# Side-chain changes in a minibinder against a YCII-related domain-containing protein

The target is a YCII-related domain-containing protein from *Phaeodactylum tricornutum*.

Target sequence: MFRLVVSPARPKGRQSSLYGAAAFVLRPPTRWTTCRSLVQHTVPLRAVQYILTYEYVPDVLEKRGPFRDEHLRLARDYVTENRAVAGGPTGAVGTNVPTGALFLFTDRDAAREFVARDPYVAHGIVTAHTIQEWNVVVQKADDDDGDSKRVHSKQQGPL

Starting binder sequence: SNEERRMLKSIVSLLIDLWDRLTAELNRMEKSGKASEEAIKELADIIYEVRELIVAIHKIIKAQ

Modelled complex:
């Protein structure tokens, strides 16, 4: 059994600052809008996405071990480059054994390239895959400031 | 250079197309039940080599 050892941060000294100086200080921080790590949720899905699905061998937990770090690194690279939106195992709820995986890509070539490079595919952990176009008709809006935006739906078509 | 990078990306694209075609053929051979295990292994080894080329060229592209 191995544990990830989380090194304790140097104690920050919990200064109970009761001098309230911050209460009226209006020095605006540098108001550059790019420092917000909080904006990871601001990238909306494009209207067209590509769903990659995997099917795994039944003994995937046993077989994936030597390749998992490379697989995850590959997936993270595609996300960092904005070629993928998200990915993860499927069918594991309740059993801890995934039966497959699902990944969302922003273009078909990214999905095809990912499959060709994936060590899970190269080493037979994936037994089948598909890439399917997904037309996003409904998604959560990132700029909603309440429910007032719901009323404009000209595209209130079926589905 | 930008031209070099574009050429390498074009090569990768061709290799991915080749990989797709070979993989589809391997799947067809396995599904048919008519191909020998040795023929299936030979094609699988070729597909793995194509994957290795794709990975190697991608590393070169990333290093630029």
């Amino acid at each position: 059994m191995f544990r990830l050892v989380v090194s304790p941060a140097r104690p920050k000294g919990r200064q109970s600052s009761l001098y309230g100086a911050a209460a009226f200080v209006l020095r605006p921080p540098t108001r550059w809008t790019t420092c917000r790590s909080l904006v990871q949720h601001t990238v909306p899905l494009r209207a067209v996405q590509y769903i990659l699905t995997y099917e795994y061998v039944p003994d995937v937990l046993e077989k994936r071990g030597p390749f998992r770090d490379e697989h995850l690194r590959l997936a993270r690279d595609y996300v960092t480059e904005n070629r993928a939106v998200a990915g993860g195992p499927t069918g594991a709820v309740g059993t801890n054994v995934p039966t497959g995986a699902l990944f969302l890509f922003t273009d078909r070539d990214a999905a095809r390239e990912f499959v060709a490079r994936d060590p899970y595919v190269a080493h037979g952990i994936v037994t089948a895959h598909t890439i399917q176009e997904w037309n996003v008709v409904v998604q959560k809006a990132d700029d909603d400031d309440g429910d007032s935006k719901r009323v404009h739906s000209k595209q209130q078509g079926p589905l | 250079s930008n031209e070099e990078r574009r050429m390498l990306k074009s090569i990768v694209s061709l290799l991915i197309d080749l990989w797709d075609r070979l993989t589809a053929e391997l799947n067809r051979m396995e599904k048919s039940g008519k191909a020998s295990e040795e023929a299936i292994k030979e094609l699988a080894d070729i597909i793995y080599e194509v994957r290795e080329l794709i990975v190697a060229i991608h590393k070169i592209i990333k290093a630029q």

All structures and binding changes described here are computational predictions, not experimental observations.

## The target helix from Arg112 to His123

The first variant carries I16E in binder helix 1, where Ile16 packs against target Arg112 and Glu113. The modelled interaction gets much weaker than in the starting design, and no reliable binding pose emerges. Glutamate probably sacrifices nonpolar contact while bringing a negative charge close to Glu113.

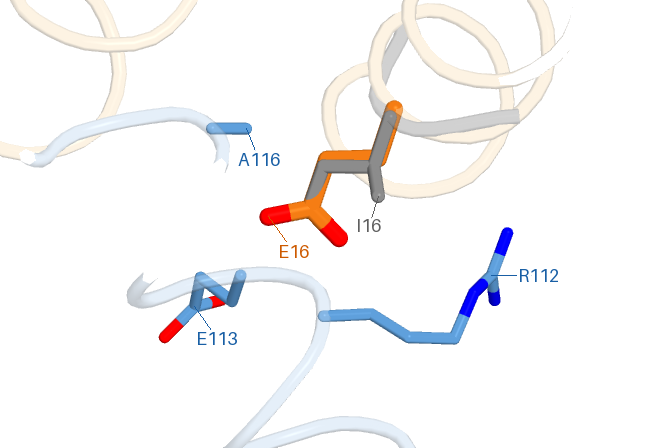
I16E overlaid on the earlier pose near target Arg112, Glu113 and Ala116, with the old side chain gray, the new one orange and target residues blue. Only one of the repeated predictions is pictured each time, with dashes for its possible hydrogen bonds; the text goes by what most predictions agree on, which may be fewer bonds.

I54L changes an isoleucine in binder helix 2 that rests on target Arg117. It is predicted to be severely damaging, and the binder cannot be placed with confidence. Leucine is equally large and hydrophobic, so the position of the side-chain branch may matter.

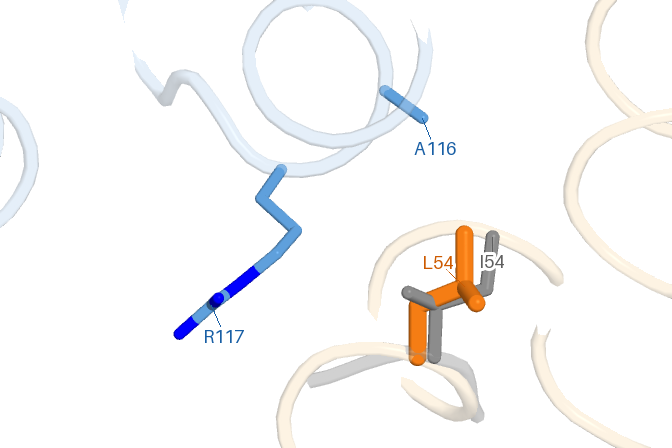
I54L overlaid on the earlier pose, with target Ala116 and Arg117.

Y48L+R51E alters two residues of helix 2. Tyr48 packs against target Ala122 and His123 and hydrogen-bonds to the latter. Arg51 forms a salt bridge with target Glu70, hydrogen-bonds to the Arg117 backbone and contacts Ala122. The calculation strongly disfavors the pair and finds no dependable pose. Loss of the ring and repulsion from Glu70 are both plausible causes, but cannot be separated.

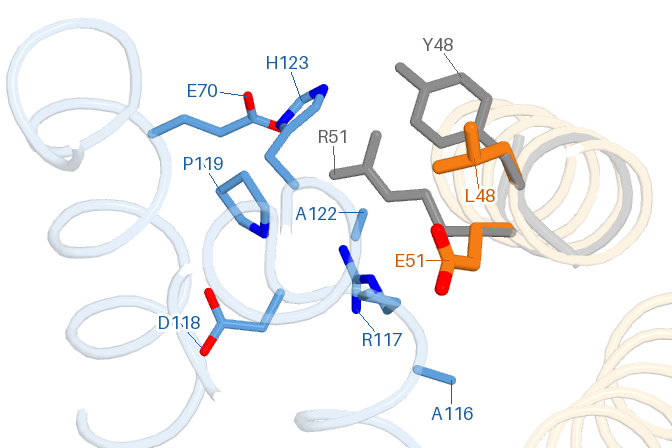
Y48L+R51E overlaid on the earlier pose, with target Glu70, Arg117, Ala122 and His123.

I54M puts an unbranched side chain in place of the isoleucine lying against target Arg117. This variant is inferior by the score. The pose shifts, and Met54 packs on target Ala116 instead. Together with leucine, this suggests that the site needs isoleucine's shape as well as its hydrophobicity.

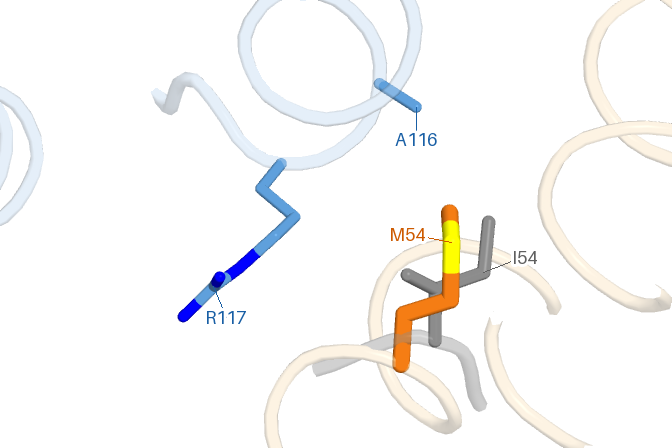
I54M with target Ala116 and Arg117.

D20E lengthens the helix 1 residue that forms a salt bridge with target Arg112. The change is predicted to stabilize the complex, and this variant replaces the starting design as the running best. Glu20 keeps the bridge in a shifted pose, where its extra methylene may let the charges meet more comfortably.

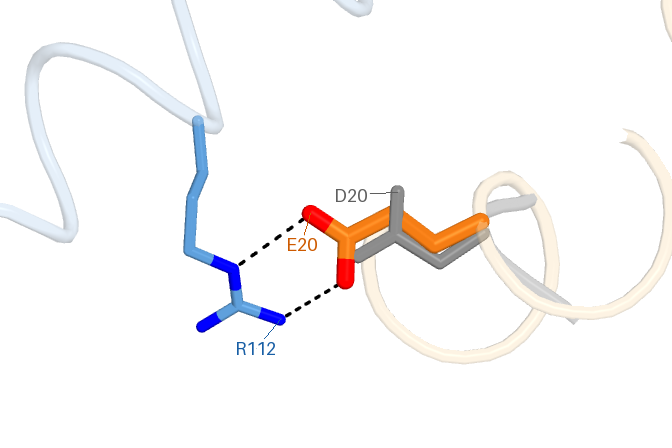
D20E with target Arg112, the old binder overlaid on the new pose.

On that background, I16V trims a carbon from the side chain contacting target Arg112 and Glu113. The modelled interaction gets stronger, and Val16 joins Glu20 in the running best. The binder repositions, with valine touching the same two residues. A smaller side chain that remains nonpolar, unlike glutamate, may let the helix settle more snugly.

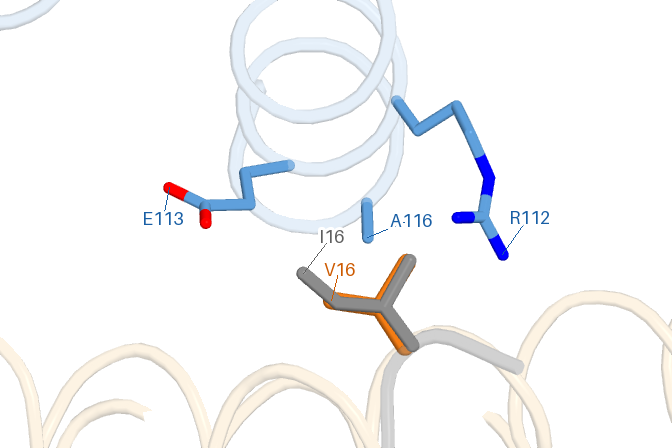
I16V with target Arg112, Glu113 and Ala116.

## Helix 2 opposite Glu70 and Arg117

K41R+R51L combines a change at Lys41, which has no persistent target contact, with replacement of Arg51. That arginine still bonds to target Glu70 and the Arg117 backbone, and packs against Arg117 and Ala122. The variant is far inferior by the score, and its placement is uncertain. Leucine can make neither polar bond, which is the likelier cause, although K41R is not tested alone.

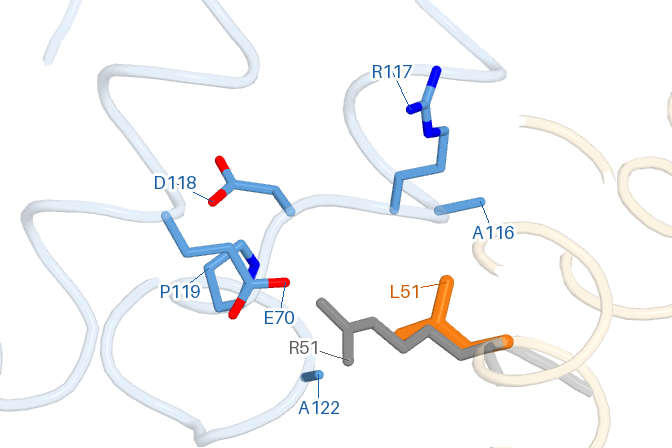
R51L overlaid on the earlier pose, with target Glu70, Arg117 and Ala122.

V55I+H58S changes Val55, which only grazes target Arg117, and His58, which packs against that arginine and hydrogen-bonds to it. The calculation favors the pair, and both changes enter the running best. Ile55 now packs on Arg117, while Ser58 makes just marginal contact with it and target Glu113. Added nonpolar contact or relief of crowding may outweigh the lost hydrogen bond, but neither change can be credited individually.

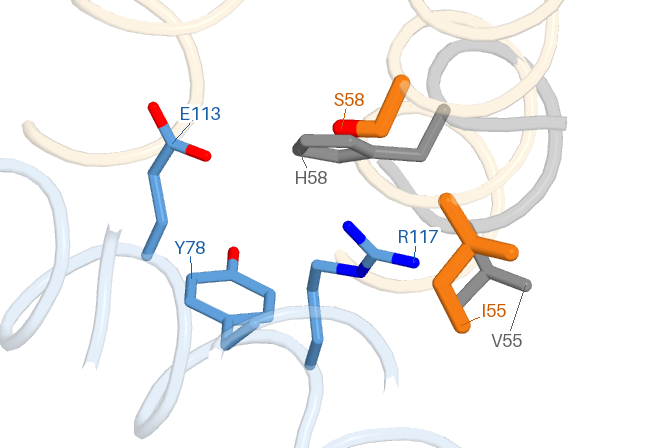
V55I+H58S with target Tyr78, Glu113 and Arg117.

## Helix 1 opposite Arg112

E20Q turns the carboxylate paired with target Arg112 into an amide. The modelled interaction gets far weaker than in the running best, with no well-defined pose. Glutamine is nearly the same shape as glutamate, so the missing negative charge is the probable cause.

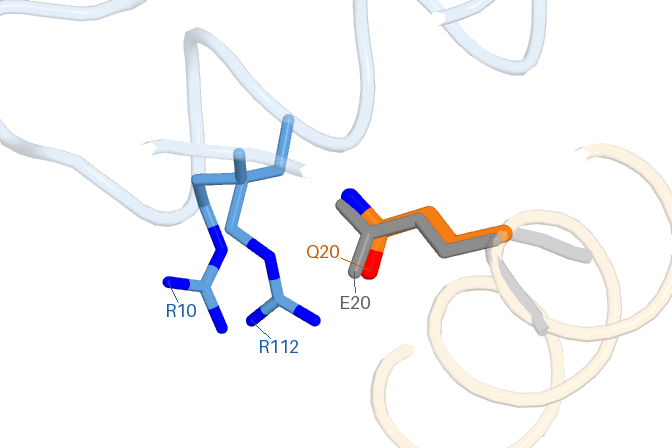
E20Q overlaid on the earlier pose, with target Arg10 and Arg112.

E20K places a positive charge at the same position, in place of Arg112's salt-bridge partner. It is predicted to destabilize the complex greatly, and the pose is again unresolved. Lysine may repel the arginine, though the glutamine result suggests that losing the acid is enough.

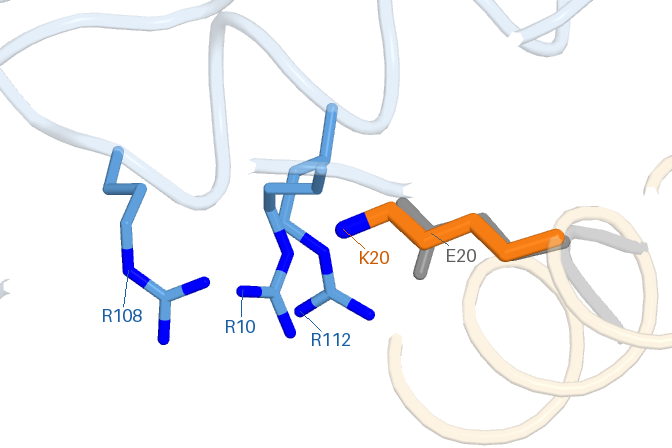
E20K overlaid on the earlier pose, with target Arg10, Arg108 and Arg112.

## Position 51 and the Glu70 salt bridge

L26D+R51M replaces Leu26, a helix 1 residue that brushes target Val5, and Arg51, the partner of target Glu70 and the Arg117 backbone. The combination is predicted to be highly damaging and yields no trustworthy pose. Methionine cannot reproduce arginine's polar bonds, and aspartate may unsettle the helix, so this variant alone does not identify the cause.

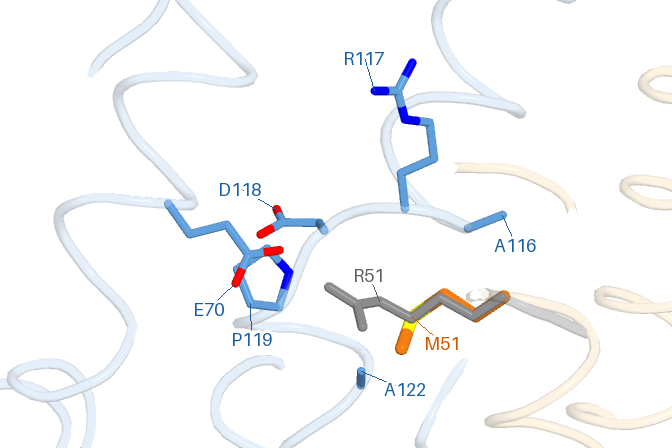
R51M overlaid on the earlier pose, with target Glu70, Arg117 and Ala122.

I47A+R51Q shortens Ile47, which has no lasting target contact, and puts a neutral polar residue in place of the arginine bridging to Glu70. The variant is heavily disfavored by the calculation. In a shifted pose, Gln51 hydrogen-bonds to the target Ala116 backbone and still touches Ala122, but the salt bridge is gone. Binder Tyr48 also loses its packing on Ala122, and Ala47 stays out of contact. A neutral hydrogen bond seems a poor substitute for arginine's network, though I47A may contribute.

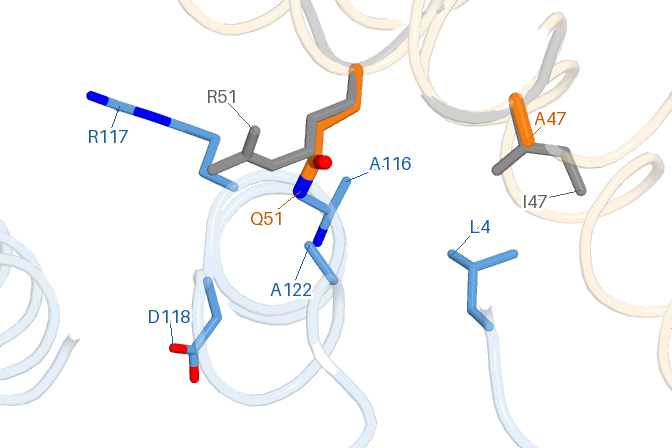
I47A+R51Q with target Leu4, Ala116, Arg117 and Ala122, the old binder overlaid on the new pose.

R51M is next made alone, replacing the arginine that links target Glu70, Arg117 and Ala122. The modelled interaction gets much weaker, and no convincing pose is found. This change thus suffices for a large predicted loss without L26D. A long, flexible side chain apparently cannot stand in for arginine's charge and hydrogen bonding.

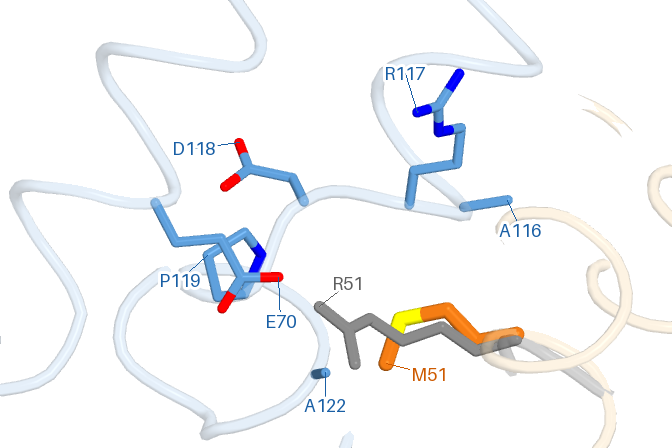
The single change R51M overlaid on the earlier pose, with target Glu70, Arg117 and Ala122.

## The target's N-terminal loop and the Val115–Val121 patch

A44L enlarges a helix 2 residue that lightly contacts target Leu4. It is predicted to destabilize the complex. Leu44 packs against target Arg3 and Leu4, and the pose moves. Engaging this loop may compromise the fit elsewhere, but the contacts themselves do not explain the loss.

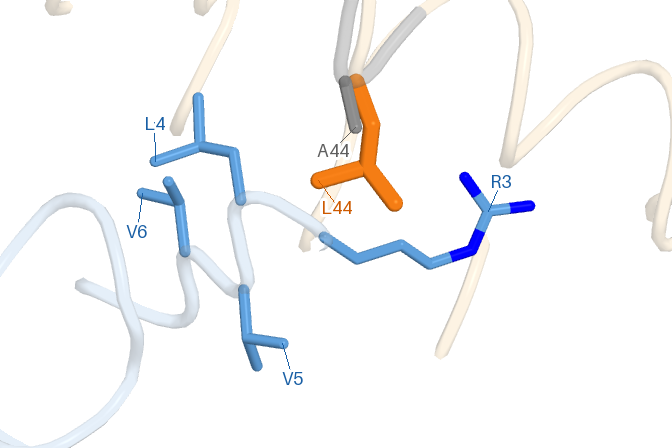
A44L with target Arg3, Leu4, Val5 and Val6.

E30A+A44W changes Glu30 in helix 1, which packs on target Arg3, and again replaces the alanine beside Leu4. The pair is predicted to be tolerated, ranking about level with the running best, and is not carried forward. In the altered pose, Ala30 has no steady target contact and Trp44 only skims target Ala122. Bulk at position 44 is therefore not always penalized, although the two changes could offset each other.

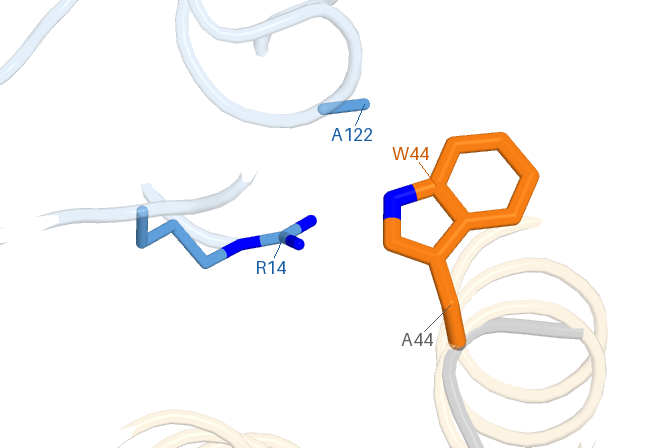
A44W with target Arg14 and Ala122, the old binder overlaid on the new pose.

W19Y substitutes a smaller aromatic ring for the helix 1 tryptophan covering target Val115, Ala116 and Val121. The result is inferior by the score. The pose shifts and Tyr19 retains only Ala116, while binder Tyr48 loses its packing on target Ala122 and binder Arg51 its packing on target Arg117. The broad indole probably both covers this hydrophobic patch and helps keep helix 2 in position.

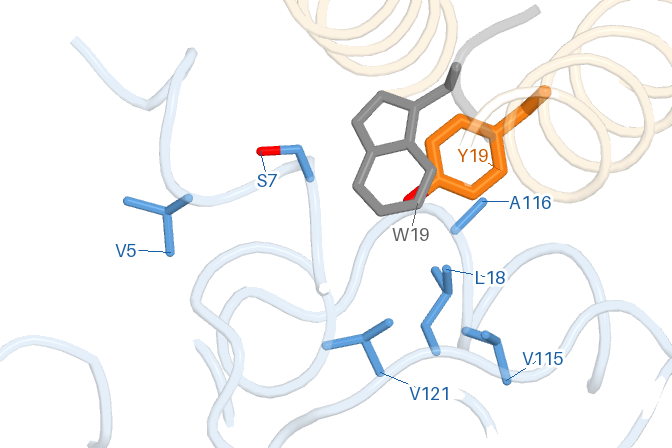
W19Y with target Val115, Ala116 and Val121.

## The resulting interface

The best design overall carries I16V+D20E+V55I+H58S. It is far superior to the starting design by the score, and its interface is predicted with confidence.

Best binder sequence: SNEERRMLKSIVSLLVDLWERLTAELNRMEKSGKASEEAIKELADIIYEVRELIIAISKIIKAQ

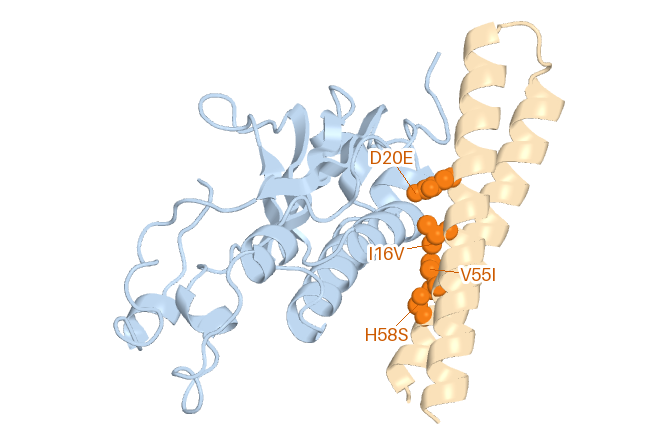
The whole final complex, with the target pale blue, the binder pale orange and side chains that differ from the start as orange spheres.

The predictions favor a binder that lies along the target's Arg112–His123 stretch and is held by complementary charges. Position 20 calls for an acid facing target Arg112, with glutamate preferred to aspartate. Position 51 calls for arginine, reaching target Glu70 and the Arg117 backbone. Binder Asp17 also pairs with Arg112, and binder Lys62 with target Asp77 and Glu81, though neither is varied.

For packing, the calculation prefers a small nonpolar valine at 16, tryptophan at 19 over the Val115–Val121 patch, and isoleucine at 54 against Arg117. Ile55 and Ser58 are favored as a pair. Binder Tyr48 covers target Ala122 and His123, but its own contribution is not isolated.

The predictions argue against neutralizing or reversing the charges at 20 and 51, placing an acid at 16, shrinking the ring at 19, or using leucine or methionine at 54. Larger side chains at 44 bring no predicted gain.